# Substitutions at the interface of a minibinder and an Asgard HEPN protein

The target is a HEPN domain-containing protein from the Asgard group, possibly a single domain of it: MFDTEEYNRWMNEANNTFKSAIVDKENGFYNWCCFKCHQAAEFAIKALLYGLGSTPFGNSLTKMVNDLKNQKMNVSLILTSCKKLDLHYIPSRYPNAHPTGSPFEYHDEKIAGDALENAKKILDFVEENKK

The starting design is a minibinder of 81 residues: SEEEKKKRLEEVYKIALELLEFAVKELPEEKAEENLKELLEAVPPVVRMMAEDFRVEATEEEVEKIAERITKKLKKTFAKR

The predicted pose of the binder on its target:
Amino acid sequence: MFDTEEYNRWMNEANNTFKSAIVDKENGFYNWCCFKCHQAAEFAIKALLYGLGSTPFGNSLTKMVNDLKNQKMNVSLILTSCKKLDLHYIPSRYPNAHPTGSPFEYHDEKIAGDALENAKKILDFVEENKK
Amino acid sequence: SEEEKKKRLEEVYKIALELLEFAVKELPEEKAEENLKELLEAVPPVVRMMAEDFRVEATEEEVEKIAERITKKLKKTFAKR
């Protein structure tokens, strides 16, 4: 049976974090926008996994969306979005990982907007696929 | 346990590889080889970050072995694009 209470706890946090990401982009905090987009998507995917009775492992969206696929959910609509957000997450959380020249290192307004769009796709997907 | 650590390290490899292969496919056609060299330099730090996320203590030797496996695959993926 789907655990609606656990789902709602995590999804509420996802929605709040997404709203905060929008505010960060509006104020020019593009790194924080991208970080919060990843966090919002993480909370949303965890909401679905916990609702289904799974215990998600790790913080990678790519890993967790594959967990949903292994449970026979069609995740094709969000797989690319998960990978894009994971790539933003790496430099925003680990500033020493690759300091310069990386295609995923620099955050500007266009990249923050892309992160918001991809996080929104994931949040919408989760809402449409909850039990 | 040592068996559980090996399982987590293999998951680190698989997820890091999937993510980095996506990054290789997204490299711009302009200066693709130069950008590949920079991407390949990020492989060991990405492996370290994933190991931390998966809460597995990877030694530097283990990180280097995983990074080498990933690098070989990324070069093949790049050659096929």

All structures and binding effects described here are computed, and none has been measured.

## The site

The binder's first helix lies against target Thr62, Lys63 and Asn66 and a helical stretch from Thr80 to Leu87. Its second helix meets target Ile90, Tyr94 and Phe104, and reaches the loop residues Asn59 and Gly101. Each step below modifies the best design so far and is compared with it.

## Step 1: leucine 19 to arginine, glutamate 52 to leucine

Binder Leu19 rests against target Lys83, Asp86 and Leu87, while Glu52 grazes target Tyr94. The variant ranks far lower, and the starting design stays. No reliable binding arrangement emerges. Arginine may be too long and polar for the leucine's place, though either substitution could be responsible.

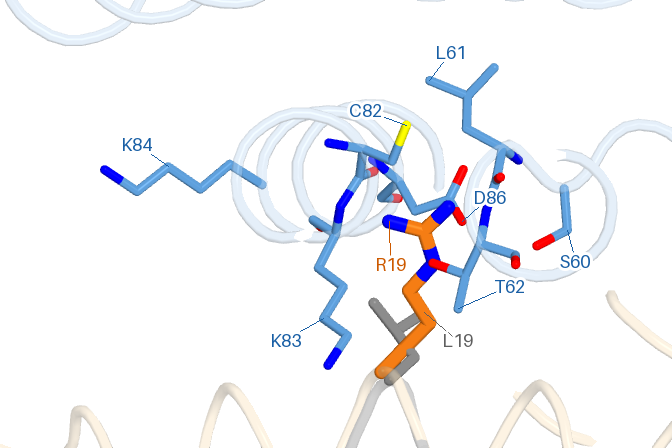
Leucine 19 to arginine, overlaid on the earlier pose, with the old side chain gray, the new one orange and target residues, including Lys83 and Asp86, blue. Each close-up shows one of several predicted models, with close polar atoms joined by dashes; the description keeps to bonds found in a majority of the models.

## Step 2: phenylalanine 22 to glutamate, phenylalanine 54 to tryptophan

Binder Phe22 covers target Thr80, Lys83, Lys84 and Leu87, and Phe54 meets target Lys63. The modelled interaction gets much weaker, with no dependable placement, and neither substitution is kept. Lysines offer hydrocarbon stems as well as charge, so a ring may suit position 22 better than a carboxylate.

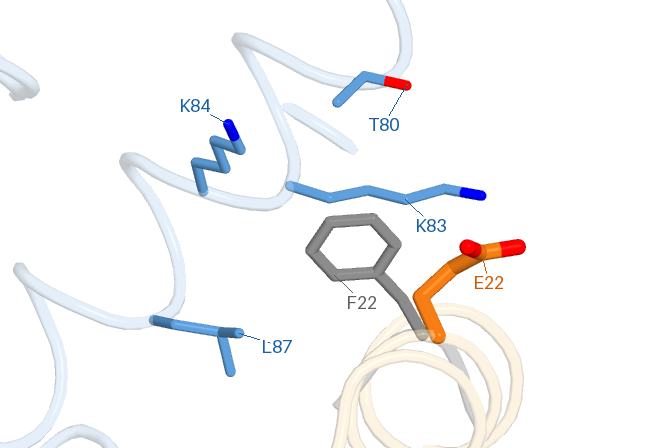
Phenylalanine 22 to glutamate, overlaid on the earlier pose beside target Thr80, Lys83, Lys84 and Leu87.

## Step 3: glutamate 38 to aspartate, arginine 55 to glutamine

Glu38, in the binder's second helix, touches target Gly101, while Arg55, in a binder loop, has no lasting partner. This design ranks higher, and both substitutions carry forward.

Asp38 only brushes target Thr100, Gly101 and Ser102, but Gln55 settles against target Phe57. Binder Asp53 gains contact with target Gly58 and a hydrogen bond to the Asn59 backbone, and binder Ile15 reaches target Asn66. A closer fit along the Phe57 loop plausibly explains the gain.

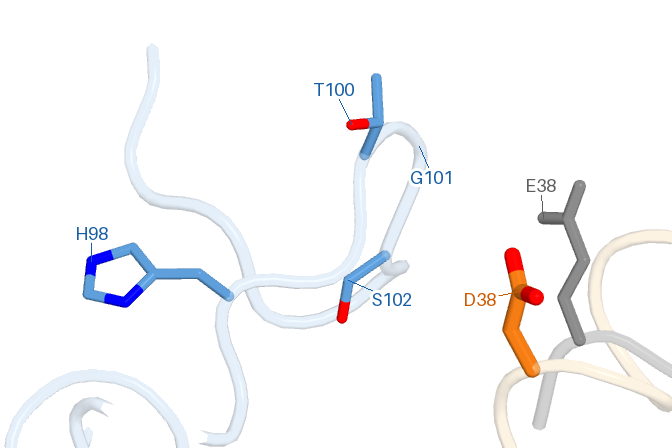
Glutamate 38 to aspartate, beside target Thr100, Gly101 and Ser102.

## Step 4: methionine 50 to phenylalanine, aspartate 53 to serine

Binder Met50 lies against target Ser60 and Lys63. Asp53 touches target Gly58 and hydrogen-bonds to the backbone of Asn59 and Ser60. The pair is predicted to diminish binding greatly and is dropped.

Phe50 hardly reaches Ser60, Ser53 hydrogen-bonds to Asn59, and binder Gln55 leaves target Phe57. A rigid ring may fit less well than flexible methionine, though the two effects cannot be separated here.

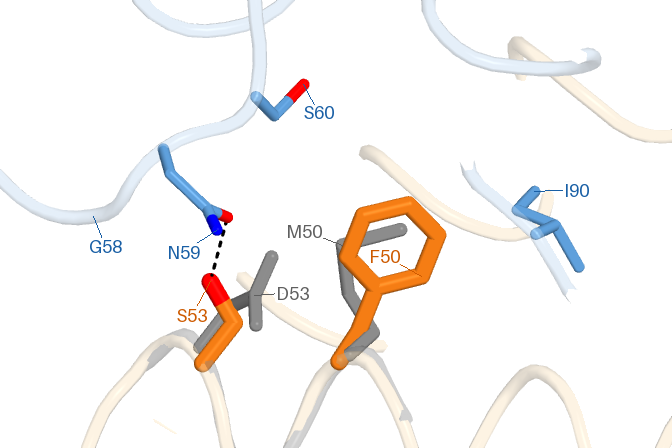
Methionine 50 to phenylalanine and aspartate 53 to serine near target Asn59 and Ser60, with the old binder overlaid on the new pose.

## Step 5: leucine 19 to serine, aspartate 53 to histidine

Binder Leu19 sits against target Lys83, Asp86 and Leu87, and Asp53 holds the target backbone at Asn59 and Ser60. The result ranks far lower and is set aside, lacking any convincing placement. Serine probably supplies too little nonpolar surface, and histidine may crowd the loop.

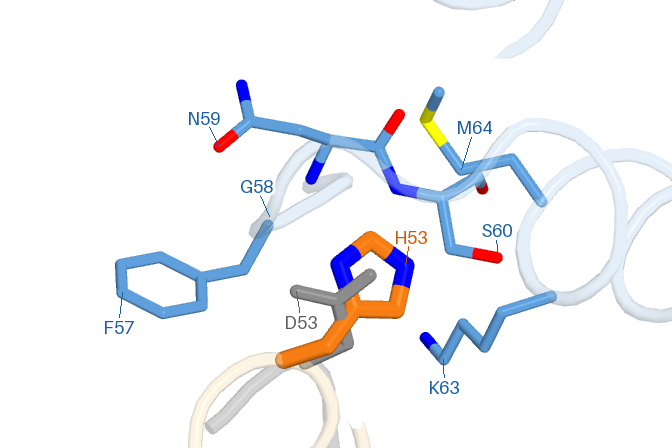
Aspartate 53 to histidine, overlaid on the earlier pose beside target Gly58, Asn59 and Ser60.

## Step 6: leucine 39 to phenylalanine, methionine 49 to valine

On the binder's second helix, Leu39 meets target Phe104, and Met49 spans target Ile90 and Tyr94. These substitutions are expected to reduce affinity and are not retained.

The binder shifts. Phe39 finds no stable partner, Val49 touches target Ile90 and Arg93 but not Tyr94, and binder Leu19 loses target Leu87. Both replacements are hydrophobic, which suggests that shape and reach matter here too.

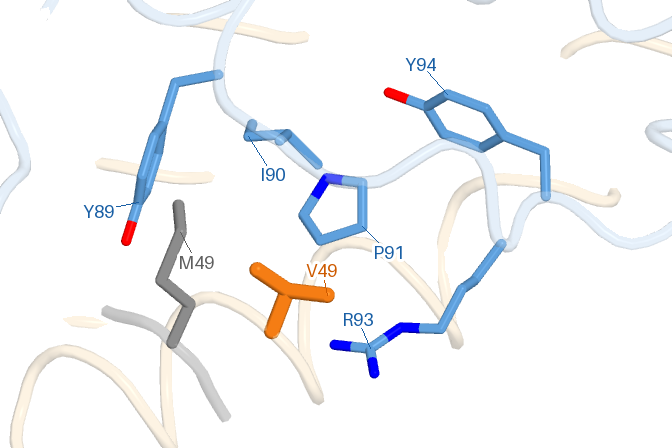
Methionine 49 to valine, beside target Ile90, Arg93 and Tyr94.

## Step 7: leucine 19 to tyrosine, asparagine 35 to tyrosine

Binder Leu19 contacts target Lys83, Asp86 and Leu87, whereas Asn35 skims target Gly101. The modelled interaction gets weaker, so the step 3 design stands.

Tyr19 trades target Lys83 for Ile90, and Tyr35 reaches target Pro103. However, binder Ala23 and Leu39 lose target Leu87 and Phe104, respectively. The larger rings seem to make their contacts at their neighbours' expense.

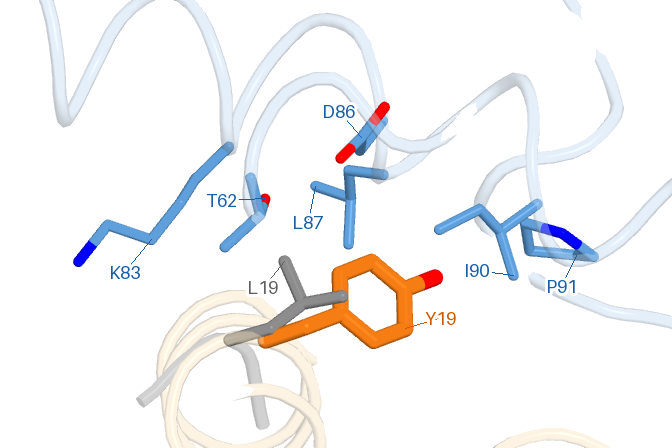
Leucine 19 to tyrosine, among target Lys83, Asp86, Leu87 and Ile90.

## Step 8: isoleucine 15 to glutamate, aspartate 53 to asparagine

Binder Ile15 leans on target Thr62, Lys63 and Asn66, and Asp53 engages the target loop from Gly58 to Ser60. The variant ranks lower and is discarded.

Glu15 exchanges that packing for a hydrogen bond to Asn66. Asn53 preserves the backbone hydrogen bonds and also bonds further to Asn59. The contacts do not clearly explain the decline, although partly burying a charge at position 15 could be costly.

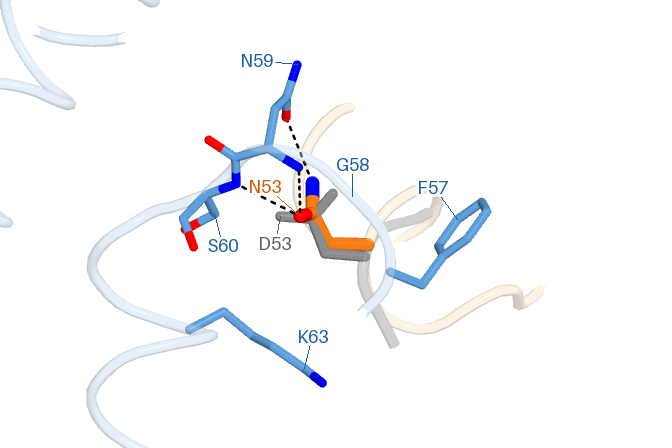
Aspartate 53 to asparagine, beside target Gly58, Asn59 and Ser60.

## Step 9: phenylalanine 22 to serine, valine 46 to methionine

Binder Phe22 lies across target Thr80, Lys83, Lys84 and Leu87, and Val46 touches target Ile90. Predicted binding diminishes sharply, and the pair is rejected. No trustworthy complex forms in the model. As in step 2, losing the ring is a likely cause, though methionine might also crowd Ile90.

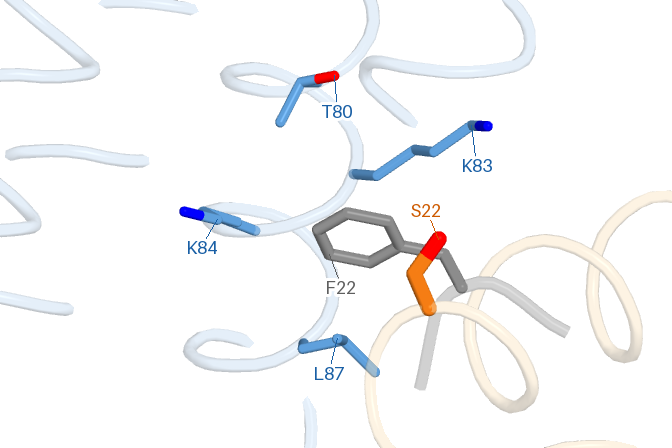
Phenylalanine 22 to serine, facing target Thr80, Lys83, Lys84 and Leu87.

## Step 10: alanine 23 to glycine, aspartate 53 to serine, phenylalanine 54 to tyrosine

Binder Ala23 touches target Leu87 and Phe104, Asp53 bonds to the target backbone at Asn59 and Ser60, and Phe54 meets target Lys63. Together the substitutions are expected to enhance affinity, and all three are kept.

Gly23 retains only faint contact, Ser53 and Tyr54 both lie against Lys63, and binder Leu27 reaches Phe104. These contacts single out no cause. Ser53 also appears in the much lower-ranking step 4, so either Phe50 drives that loss or serine's effect depends on its neighbours.

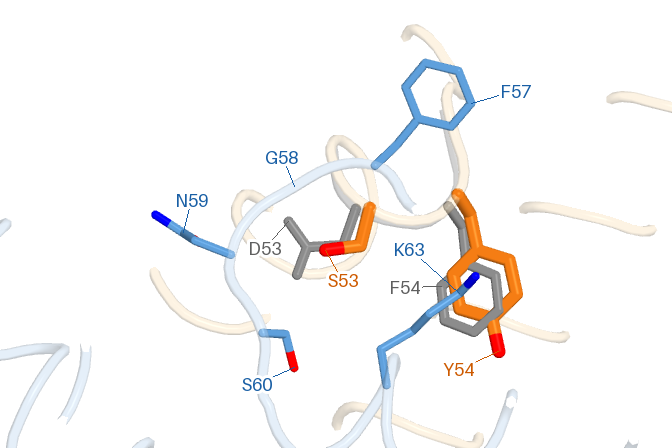
Aspartate 53 to serine and phenylalanine 54 to tyrosine, near target Asn59, Ser60 and Lys63.

## Step 11: alanine 42 to leucine, valine 46 to alanine

Binder Ala42 makes no persistent contact, while Val46, a helical turn away, rests on target Ile90. The modelled interaction gets stronger, making this the best design so far.

Leu42 reaches target Pro91 and Phe104, as binder Leu27 leaves the latter. Ala46 scarcely touches Ile90, but binder Pro45 now lies against it, and binder Asp38 meets target Gly101. Moving bulk along the helix probably covers the target's nonpolar surface better.

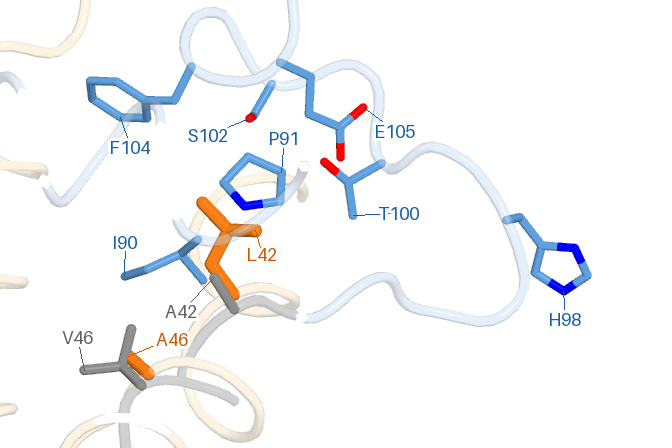
Alanine 42 to leucine and valine 46 to alanine, beside target Ile90, Pro91 and Phe104.

## Step 12: leucine 19 to glycine, glutamate 52 to asparagine

Binder Leu19 still meets target Lys83, Asp86 and Leu87, and Glu52 now both rests on and hydrogen-bonds to target Tyr94. The variant ranks far lower and is not kept. Its position on the target is uncertain. Glycine removes the side chain and may loosen the helix, while asparagine may fall short of Tyr94.

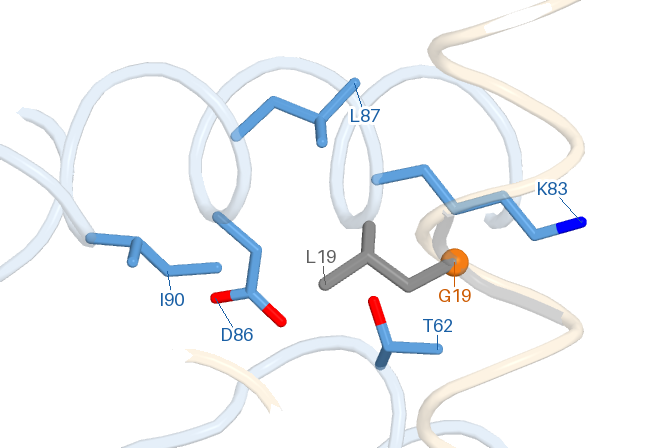
Leucine 19 to glycine, overlaid on the earlier pose beside target Lys83, Asp86 and Leu87.

## Step 13: leucine 19 to tryptophan, asparagine 35 to methionine

Binder Leu19 occupies its place by target Lys83, Asp86 and Leu87, and Asn35 now touches target Pro103. A large reduction in affinity is expected, and the pair is dropped. The binder cannot be placed reliably. Both new residues are largely nonpolar, so excess bulk at position 19 is a plausible cause.

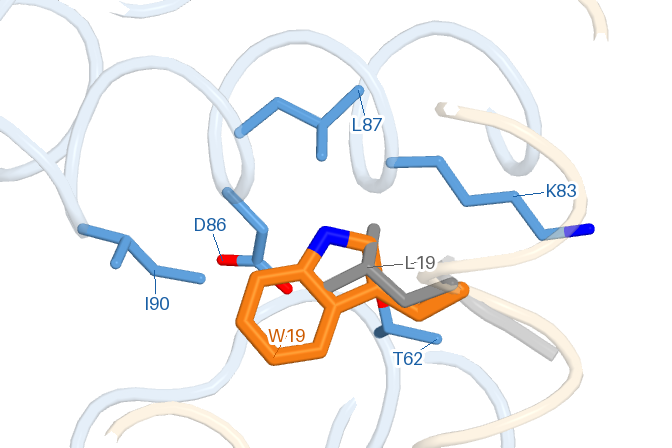
Leucine 19 to tryptophan, among target Lys83, Asp86, Leu87 and Ile90.

## Step 14: leucine 19 to alanine, glutamine 55 to methionine

Binder Leu19 adjoins target Lys83, Asp86 and Leu87, and Gln55 lies on target Phe57. The modelled interaction gets far weaker, with no credible arrangement, so the step 11 design remains. Alanine favors helices, which suggests that leucine contributes through its packing as well as by supporting the fold.

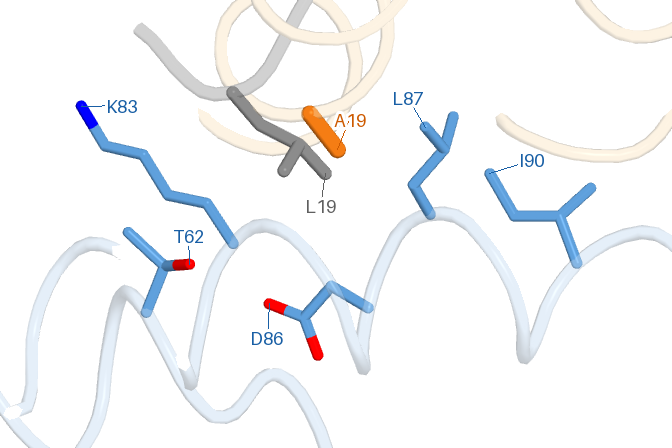
Leucine 19 to alanine, facing target Lys83, Asp86 and Leu87.

## Step 15: isoleucine 15 to serine, glutamate 41 to alanine

Binder Ile15 touches target Thr62, Lys63 and Asn66, and Glu41 meets target Thr100. The ranking is essentially unchanged, and the substitutions are not adopted.

Ser15 has no regular partner, and Ala41 only grazes target Asn96 and Thr100. Unless opposing effects cancel, the lost contacts appear to contribute little.

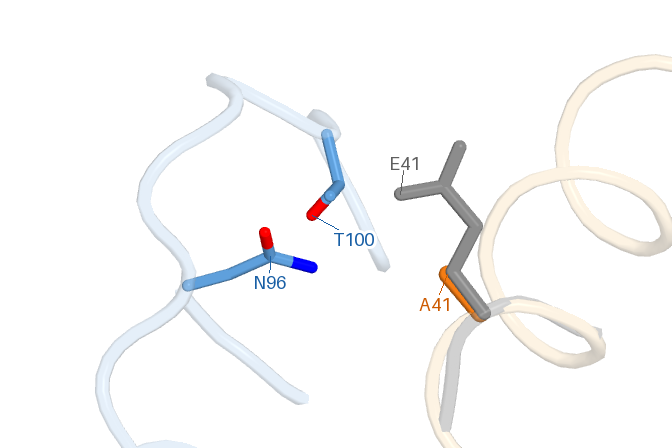
Glutamate 41 to alanine, near target Asn96 and Thr100.

## Step 16: glutamate 41 to glutamine, serine 53 to arginine

Binder Glu41 rests on target Thr100, and Ser53 on target Lys63. This pair is predicted to diminish binding severely and is left behind. No well-defined complex results. Since position 41 appears tolerant in step 15, suspicion falls on arginine, which would bring bulk and positive charge beside Lys63.

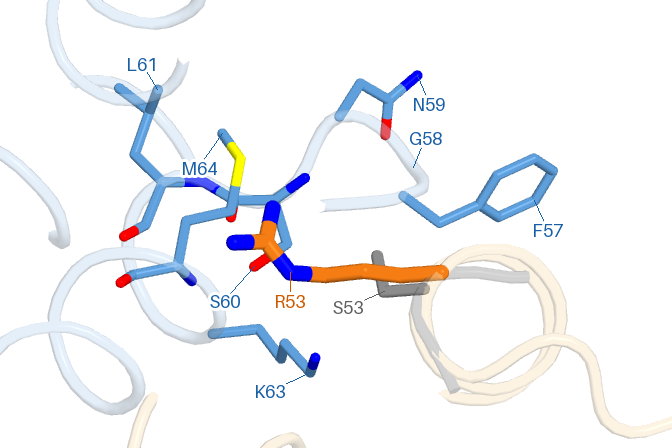
Serine 53 to arginine, overlaid on the earlier pose near target Asn59, Ser60 and Lys63.

## Step 17: glutamate 18 to leucine, phenylalanine 22 to asparagine

Binder Glu18 forms a salt bridge with target Lys83 and a hydrogen bond to Asn66, while Phe22 covers target Thr80, Lys83, Lys84 and Leu87. The design ranks far lower and is discarded, with its binding geometry unresolved. Removing both a charge partner and a ring from around Lys83 probably undermines the first helix's hold.

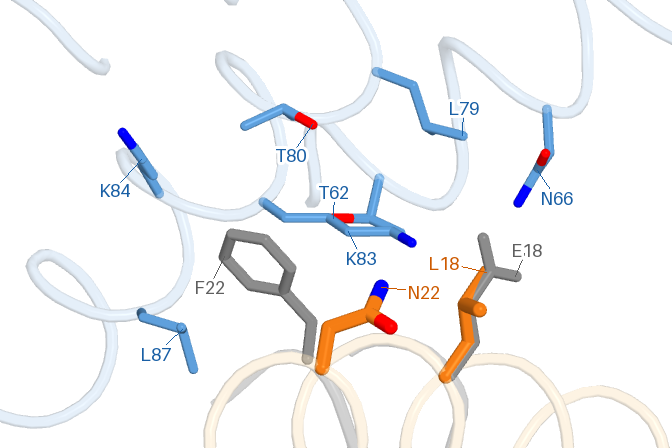
Glutamate 18 to leucine and phenylalanine 22 to asparagine, overlaid on the earlier pose near target Asn66, Lys83 and Leu87.

## The final design

The best design overall comes from step 11. It ranks far higher than the start, and its interface is predicted with confidence. It carries Gly23, Asp38, Leu42, Ala46, Ser53, Tyr54 and Gln55 in place of the original residues.

Its sequence is: SEEEKKKRLEEVYKIALELLEFGVKELPEEKAEENLKDLLELVPPAVRMMAESYQVEATEEEVEKIAERITKKLKKTFAKR

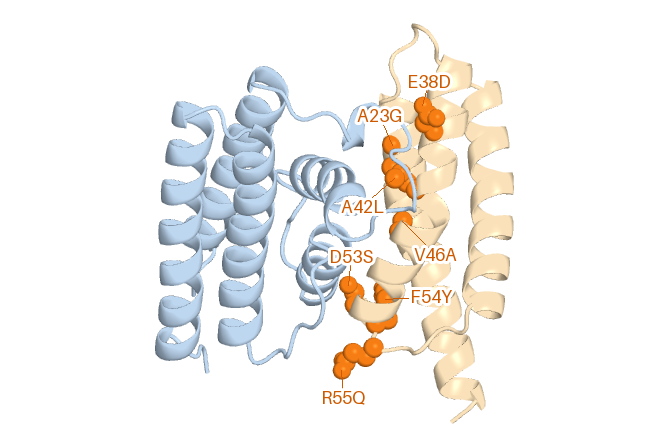
The final complex, with the target pale blue, the binder pale orange and side chains that differ from the start as orange spheres.

## What this target wants from a binder

The predictions favor a first helix with leucine at 19 and phenylalanine at 22, set against target Lys83 and Leu87. Every variant replacing either ranks lower, usually by far, although each includes another substitution. Binder Glu18 complements this packing with polar bonds to target Lys83 and Asn66.

On the second helix, they favor aliphatic or flexible nonpolar side chains: Leu39 and Leu42 at target Phe104, a small Ala46 accompanying Leu42, Met49 across target Ile90 and Tyr94, and Met50 at target Ser60. Beyond these, the preferred design sets Glu52 against target Tyr94, small polar Ser53 and aromatic Tyr54 against target Lys63, and Gln55 against target Phe57. Binder positions 15 and 41 seem less demanding.

The predictions argue against small, charged or bulky aromatic residues at binder position 19, polar residues at 22, and large side chains such as histidine or arginine at 53. More tentatively, they disfavor phenylalanine at 39 or 50, valine at 49 and glutamate at 15.